# Reading a nanobody interface through its mutants

The surface this nanobody covers is a patch of largely hydrophobic strands, bordered by helices and loops, on an anti-sigma factor antagonist from Marinifilaceae.

Target sequence: MLNFRMEDQSVVASLEGTRRINSKISDLVKKEIIEFIEQSGKQIVLDLKGISFIDSQGFSALKAIAELACAQDRLFALANVSDDVLELVELVGLKDAFVIGKN

Starting nanobody sequence: QLQLVESGGGLVQPGGSLRLSCAASGFNLNTYAMAWVRQPHGKGLEYIATIVSLIDYIWYSDSVKGRFTISRDNAKNTLYLQMNSLKPEDTAMYYCARLRQTIFGLEIAYKGQGTQVTVSS

Predicted structure:
């Protein structure tokens, strides 16, 4: 379940009920966050607290979000990134595509 | 109407300290990735400190780590660089920069006019 919290300067999206970003939820994450980027002038934070794994479809979704944010001169930051997820980001060569905050 | 105005540079002896300020206007510096970069005369830019306030992220280059501290004052919309234990190799023009995110990392989107720091006996 993707939840959104409006902050003064940002929208914070978080995931509930999952420890993984995989094919089951990757399309939802992409669609919902892209809609907020298009509707809002605010910066975007995806809170990955509790997420321990992201598969290839999950990374494809996050990359698409980052590309849209870049095209619209927005920041797309990942917060509370675990060591396990950071290793995966580095393995797939996407560390520079994201602004990453660790746990 | 976006502006970044650096101040606080000057001539200082080796081992001395300076505090640089960057007054931002036209945007809230808390919502952007910000950096201090420097350019020694006749050389390229060097990123020395980065702050991304939305996620409480701070980075320092190895050349300044332990000696320089980046900080901000939200009420004044001002970015700071505290520089301690200054060395002659710290002599450079210092710029405050707002960064933008690309798929290849953060890059300078806007930079001020700079403030000169000269470390010499």
């Amino acid at each position: 379940m993707l939840n959104f919290r409006m902050e003064d300067q940002s929208v914070v999206a978080s995931l509930e009920g999952t420890r993984r970003i995989n094919s089951k939820i990757s399309d939802l994450v992409k669609k919902e966050i892209i809609e907020f980027i298009e509707q809002s002038g605010k910066q975007i934070v995806l809170d990955l607290k509790g997420i321990s794994f992201i598969d290839s479809q999950g990374f494809s979704a996050l990359k698409a979000i980052a590309e849209l944010a870049c095209a619209q001169d927005r920041l797309f930051a990942l917060a509370n990134v675990s060591d396990d997820v950071l290793e995966l980001v580095e393995l797939v060569g996407l560390k520079d595509a994201f602004v990453i905050g660790k746990n | 109407q976006l502006q970044l105005v650096e101040s606080g540079g000057g001539l200082v002896q080796p081992g001395g300290s300076l505090r640089l300020s960057c007054a931002a206007s036209g945007f809230n510096l808390n919502t952007y990735a910000m950096a201090w970069v420097r350019q020694p005369h006749g050389k390229g830019l060097e990123y020395i400190a980065t702050i991304v306030s939305l996620i409480d992220y701070i980075w320092y280059s190895d050349s300044v780590k332990g000696r320089f501290t980046i900080s901000r004052d939200n009420a004044k919309n001002t970015l700071y660089l505290q520089m301690n234990s200054l060395k002659p190799e710290d002599t450079a023009m210092y710029y405050c920069a707002r960064l933008r995110q690309t798929i290849f990392g953060l890059e300078i989107a806007y930079k001020g006019q700079g403030t000169q720091v000269t470390v010499s006996s």

All structures and binding outcomes here come from computation, and none is measured. Residues are numbered sequentially along each chain, without an antibody numbering scheme. Every mutation is in the nanobody, and each mutant is compared with the parent sequence, the best design up to that point.

## Isoleucine 55 to leucine

Q: Ile55 rests against target Ala77, Ala79, Val99, Ile100 and Gly101. Would leucine bind more weakly or more strongly?

A: Far more weakly, by prediction, with no reliable bound arrangement. The two side chains are the same size, so the position of the branch probably matters.

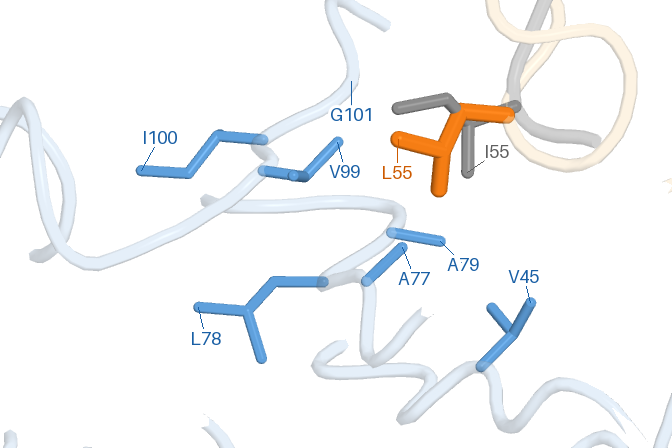
Isoleucine 55 to leucine near target Ala77, Ala79 and Val99, with the old side chain gray, the new one orange and target residues blue. The close-ups each come from a single predicted structure, whose polar contacts are dashed; the text follows the consensus of the predictions, so the two can differ.

## Valine 52 to tyrosine, isoleucine 103 to valine

Q: Val52 touches target Val99, and Ile103 meets target Glu67. Does this double mutant hold on as well as the parent sequence?

A: No, its predicted hold is much poorer and its placement uncertain. The ring may crowd the interface, or the shorter valine may lose contact; we cannot separate the two.

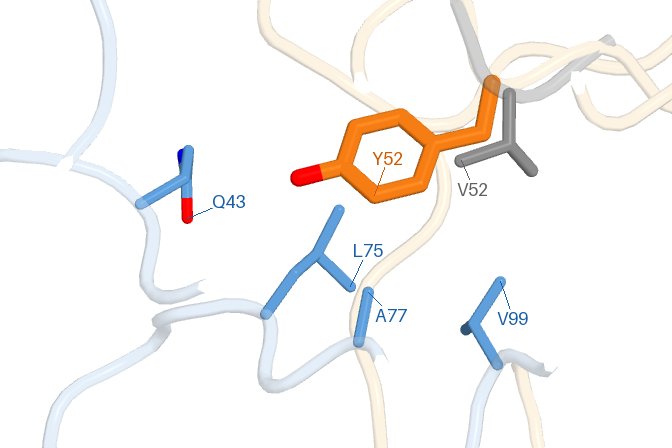
Valine 52 to tyrosine, with target Gln43, Leu75, Ala77 and Val99.

## Threonine 31 to serine, valine 52 to alanine

Q: Thr31 touches target Gln9 and makes a backbone hydrogen bond to target Gln43, while Val52 meets target Val99. Should we expect these mutations to leave binding intact?

A: Computed binding changes greatly for the worse, and no convincing complex forms. Both mutations remove nonpolar surface, so either could be responsible.

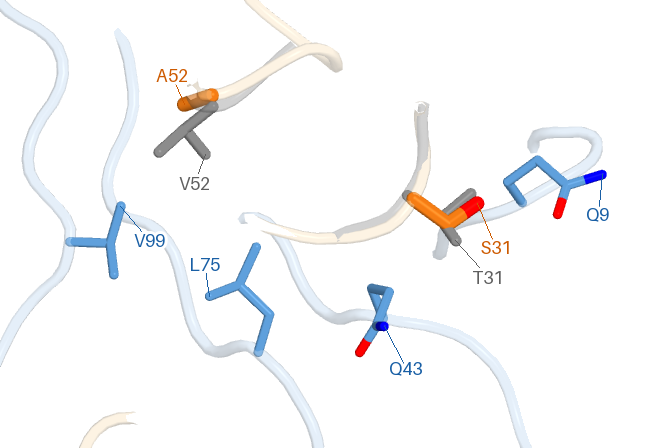
Threonine 31 to serine and valine 52 to alanine, overlaid on the parent pose near target Gln9, Gln43 and Val99.

## Asparagine 28 to threonine, threonine 102 to glycine

Q: Asn28 lies against target Gln9, and Thr102 against target Cys70. Is this pair of mutations favourable?

A: No, it is predicted to be strongly unfavourable, leaving no dependable pose. Glycine may loosen the binder's loop, but this mutant alone cannot assign the blame.

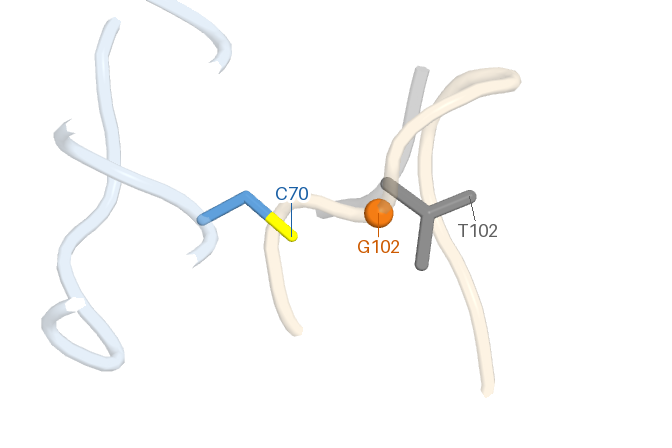
Threonine 102 to glycine beside target Cys70.

## Leucine 54 to phenylalanine

Q: Leu54 sits on target Gln43 and Val45. Would phenylalanine weaken or strengthen binding?

A: Weaken it, the model suggests. The ring adds target Ser10 and Leu75, and binder Tyr57 and Leu106 reach target Val99. However, binder Ile55 trades target Ala79, Ile100 and Gly101 for Val45. The bulkier ring may shift its neighbours into a poorer fit.

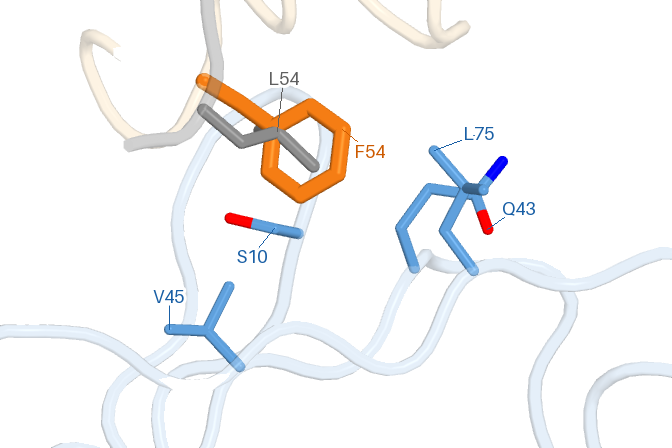
Leucine 54 to phenylalanine among target Ser10, Gln43, Val45 and Leu75.

## Isoleucine 103 to leucine

Q: Ile103 leans on Glu67 in a target helix. Does the leucine mutant hold on as well?

A: Yes, and it is predicted to hold better. Leu103 touches target Ala66 as well as Glu67 and forms a hydrogen bond, backbone to backbone, with target Ala97. Binder Ile55 also gains target Val45. Moving the branch away from the main chain may let the loop settle closer. This mutant becomes the parent sequence.

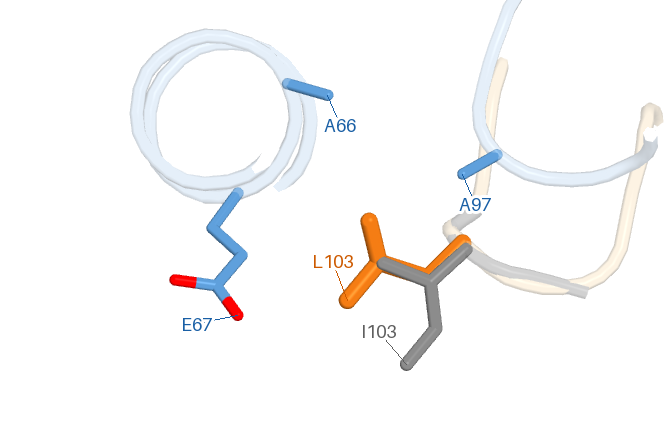
Isoleucine 103 to leucine, with target Ala66, Glu67 and Ala97.

## Asparagine 28 to threonine

Q: Asn28 now only grazes target Gln9. Should threonine leave binding intact or change it?

A: Predicted binding stays about the same, so the parent sequence stands. Threonine grazes the same residue, and so light a contact probably distinguishes little between two small polar side chains.

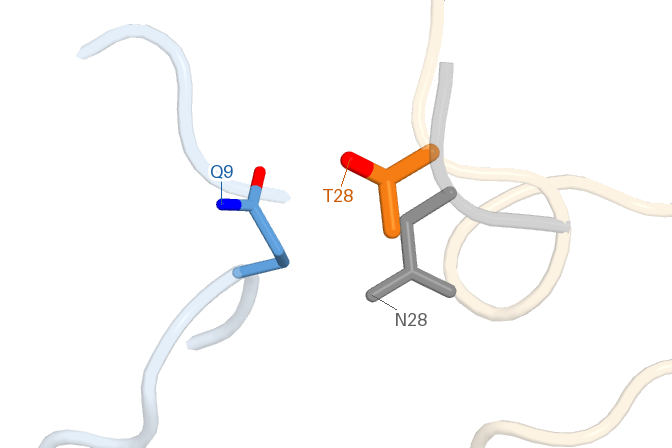
Asparagine 28 to threonine beside target Gln9.

## Asparagine 28 to glutamate, glutamine 101 to valine

Q: Asn28 brushes target Gln9. Gln101 contacts target Leu75, Phe76 and Val99, and hydrogen bonds to the target backbone at Phe76 and Ala97. Is this combination favourable?

A: No, the prediction is far worse, with no trustworthy placement. Valine cannot make glutamine's side-chain hydrogen bonds, a plausible cause, although the new charge at position 28 may contribute.

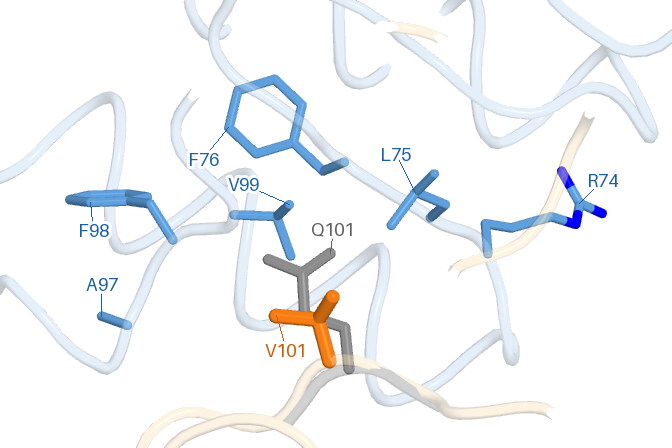
Glutamine 101 to valine near target Leu75, Phe76, Ala97 and Val99.

## Isoleucine 55 to lysine

Q: Ile55 now covers target Val45, Ala77, Ala79, Val99 and Ile100. Would lysine bind more weakly or more strongly?

A: Much more weakly in the model, which finds no clear binding mode. Burying a charge against these nonpolar residues is probably costly.

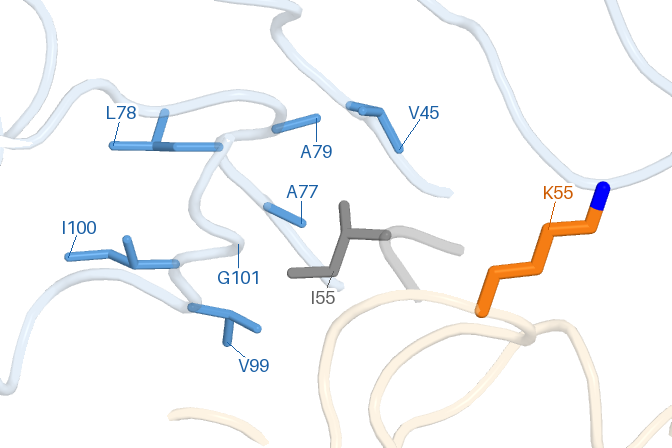
Isoleucine 55 to lysine, overlaid on the parent pose near target Val45, Ala77 and Val99.

## Isoleucine 55 to valine, glutamine 101 to valine

Q: Ile55 lies on the target's strands, and Gln101 bonds to its backbone at Phe76 and Ala97. Does the binder hold on as well with valine at both?

A: No, the expected hold is far weaker and the pose unresolved. One position loses a carbon and the other its amide, and neither effect is isolated.

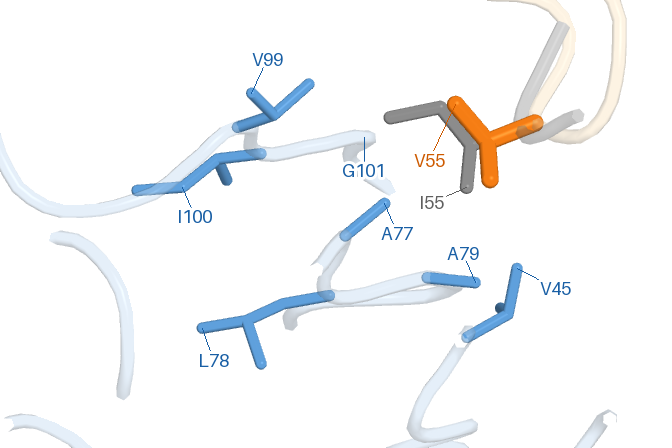
Isoleucine 55 to valine, overlaid on the parent pose near target Val45, Ala77 and Val99.

## Threonine 102 to glycine

Q: Thr102 lightly brushes target Cys70, Asp96 and Ala97. Should glycine alone leave binding intact?

A: Modelled binding falls sharply, with no settled complex. Such faint contacts do not explain the loss; threonine may instead restrain the loop between binder Gln101 and Leu103. This mutation could also account for the earlier result when paired with asparagine 28 to threonine.

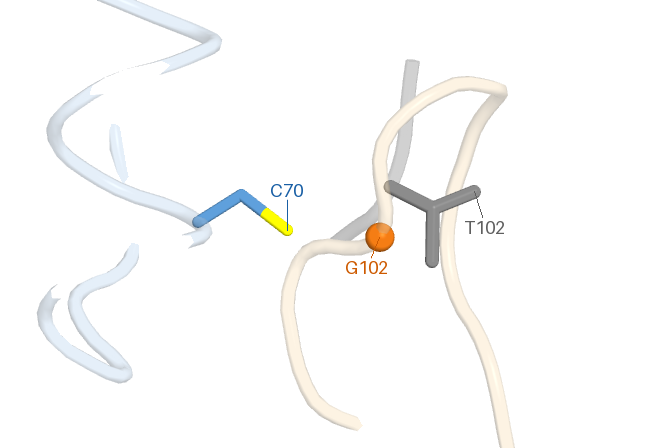
Threonine 102 to glycine, with target Cys70.

## Leucine 29 to isoleucine, leucine 54 to isoleucine

Q: Leu29 has no consistent target contact, while Leu54 touches target Gln43, Val45 and Leu75. Are two isoleucines favourable?

A: Yes, predicted binding improves, and both enter the parent sequence. Ile54 adds target Ser10, while Ile29 still lacks a steady partner. Binder Asn30 gains target Gln9, binder Thr31 shifts its packing from target Gln9 to Gln43, and binder Ile55 loses target Ala79 and Ile100. Ile54 may fit the strands better, but an indirect contribution from Ile29 remains possible.

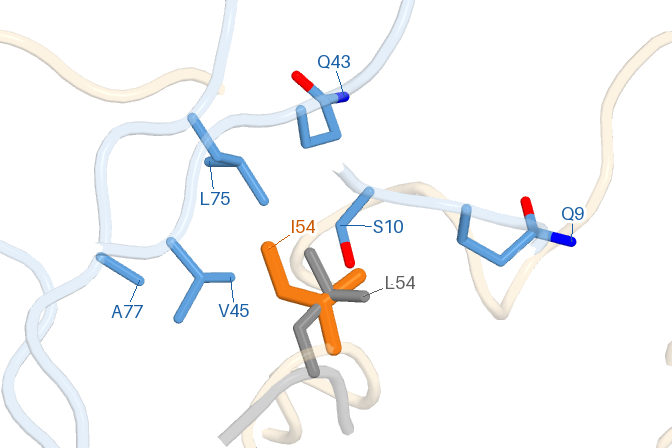
Leucine 54 to isoleucine among target Ser10, Gln43, Val45 and Leu75.

## Phenylalanine 104 to lysine

Q: Phe104 skims target Asp96. Would lysine weaken or strengthen binding?

A: Probably neither: the predictions are roughly equal, and phenylalanine stays. Lysine also only skims the aspartate, so the opposite charges apparently form no useful pair.

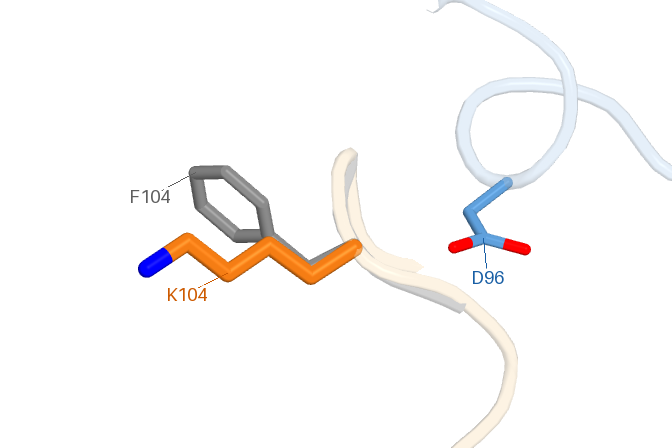
Phenylalanine 104 to lysine beside target Asp96.

## Threonine 102 to glycine, leucine 103 to glycine

Q: Thr102 grazes target Cys70, Asp96 and Ala97. Leu103 meets target Ala66 and Glu67 and shares a backbone hydrogen bond with Ala97. Does this mutant hold on as well?

A: No, it is predicted to hold far less well and cannot be placed reliably. Glycine at 102 is damaging alone, so the cost of losing leucine remains unknown.

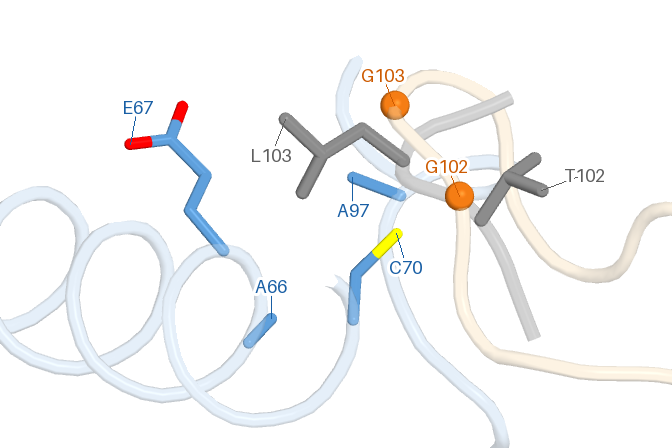
Threonine 102 to glycine and leucine 103 to glycine, with target Ala66, Glu67, Cys70 and Ala97.

## Isoleucine 55 to methionine

Q: Ile55 currently contacts target Val45, Ala77 and Val99. Should methionine preserve binding or change it?

A: Computed binding becomes much worse, without a credible pose. Together with leucine and lysine, this suggests a need for isoleucine's compact shape, branched next to the backbone. Hydrophobicity alone seems insufficient.

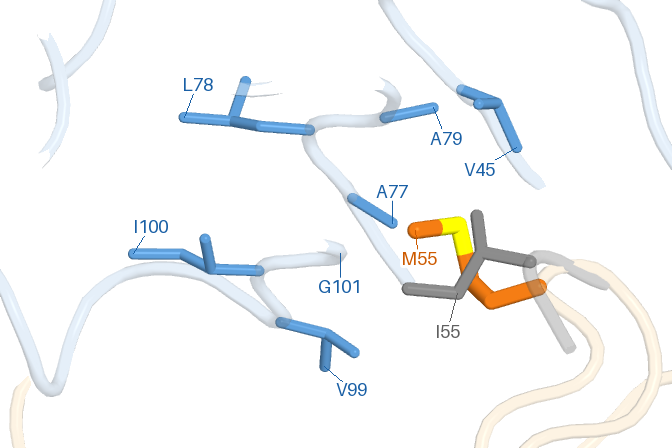
Isoleucine 55 to methionine near target Val45, Ala77 and Val99.

## Glycine 105 to threonine

Q: The backbone of Gly105 hydrogen bonds to that of target Asp96. Is threonine favourable here?

A: No, it is highly unfavourable in the model, and the complex is ill defined. The bond may require a close approach or backbone angles that glycine allows and threonine resists.

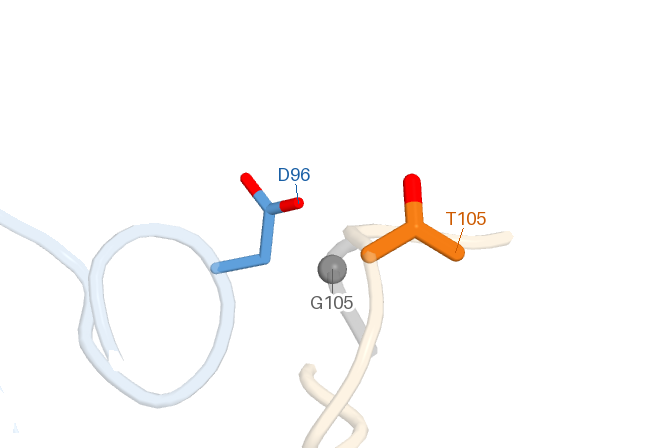
Glycine 105 to threonine beside target Asp96.

## Threonine 31 to alanine

Q: Thr31 hydrogen bonds to target Gln9, and meets target Gln43 through packing and a backbone hydrogen bond. Would alanine bind more weakly or more strongly?

A: More strongly, by prediction, and it joins the parent sequence. Ala31 keeps the backbone bond and nestles against target Gln9, which now contacts binder Asn28 in place of Asn30. A methyl group may fit more easily here, and the lost hydrogen bond may be worth little in competition with water.

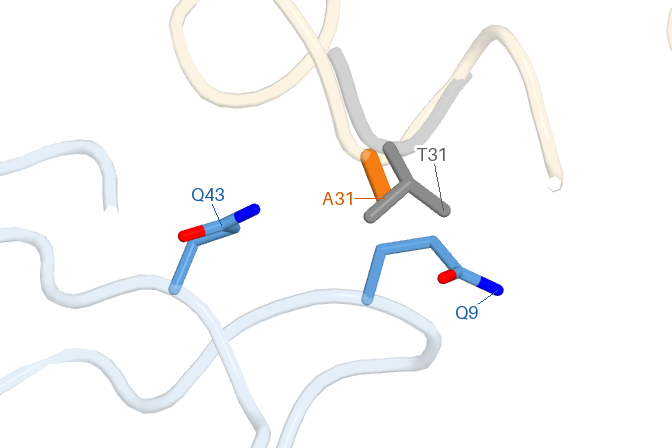
Threonine 31 to alanine, with target Gln9 and Gln43.

## Isoleucine 54 to alanine, glutamine 101 to tyrosine

Q: Ile54 touches target Ser10, Gln43, Val45 and Leu75. Gln101 touches target Leu75 and Val99 and bonds to the backbone of Phe76 and Ala97. Does this mutant keep its hold?

A: No, the modelled hold is far poorer, with no secure placement. Alanine may leave a gap, and tyrosine may be too bulky to replace the amide. Either could suffice.

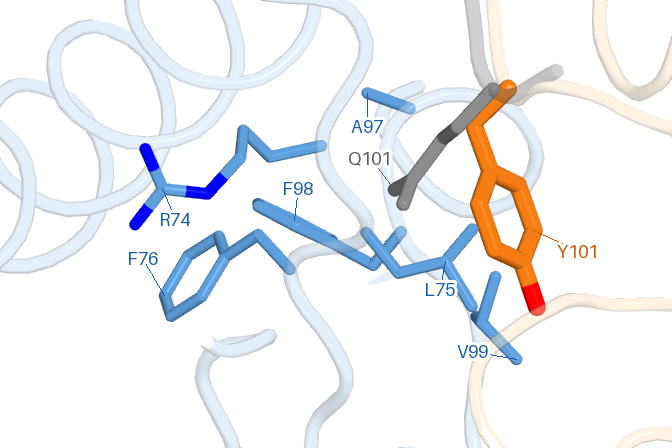
Glutamine 101 to tyrosine, overlaid on the parent pose near target Leu75, Phe76, Ala97 and Val99.

## Isoleucine 54 to serine

Q: Ile54 sits among target Ser10, Gln43, Val45 and Leu75. Should serine leave binding intact or change it?

A: Predicted binding worsens greatly, and no definite pose emerges. Small, polar serine probably cannot cover target Val45 and Leu75. Since phenylalanine also falls short, a medium aliphatic side chain seems to fit best.

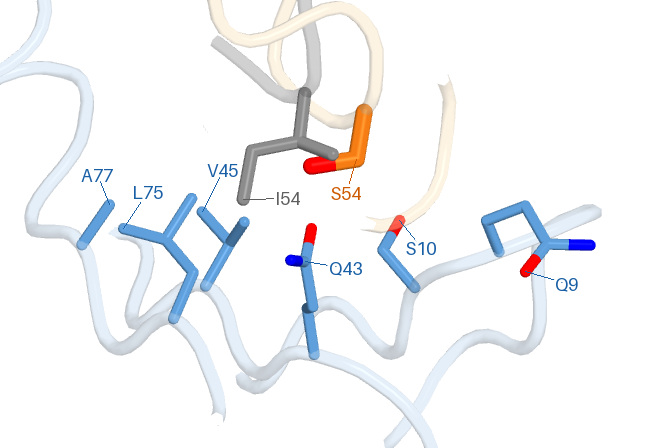
Isoleucine 54 to serine among target Ser10, Gln43, Val45 and Leu75.

## What this target wants from a binder

The best design in the series combines leucine 29 to isoleucine, threonine 31 to alanine, leucine 54 to isoleucine and isoleucine 103 to leucine. Its predicted binding is far better than that of the starting nanobody, and its interface is modelled with confidence.

Final sequence: QLQLVESGGGLVQPGGSLRLSCAASGFNINAYAMAWVRQPHGKGLEYIATIVSIIDYIWYSDSVKGRFTISRDNAKNTLYLQMNSLKPEDTAMYYCARLRQTLFGLEIAYKGQGTQVTVSS

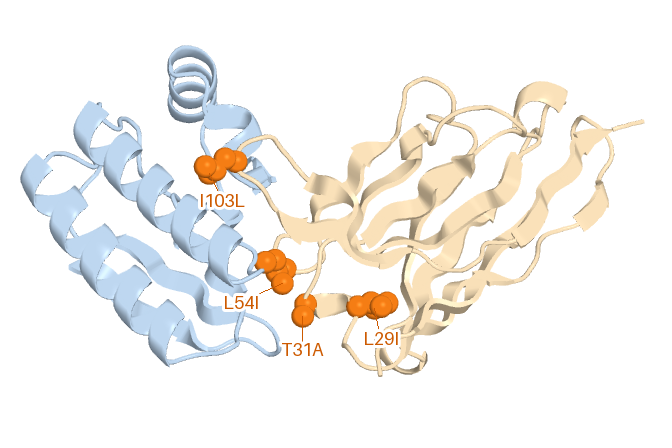
The whole final complex, with the target pale blue, the binder pale orange and side chains that differ from the start as orange spheres.

Over the target's strands, the predictions favour closely fitted aliphatic side chains. Binder Ile54 and Ile55 together cover target Val45, Leu75, Ala77 and Val99, with binder Val52 alongside. Near target Gln9 they favour a small alanine at binder position 31, while position 28 accepts asparagine or threonine.

In the binder's long loop, they favour hydrogen bonds to the target backbone: Gln101 to target Phe76 and Ala97, Leu103 to target Ala97, and Gly105 to target Asp96. Leu103 also covers the target helix at Ala66 and Glu67, whereas position 104 accepts phenylalanine or lysine. Binder Arg98 forms a salt bridge with target Asp73, though no mutant tests it, and binder Val52 and Gln101 are never varied alone.

The predictions argue against leucine, methionine or lysine at 55, phenylalanine or serine at 54, glycine at 102 and threonine at 105. On this surface they favour exact side-chain shape and a loop that keeps its backbone hydrogen bonds over added bulk or charge.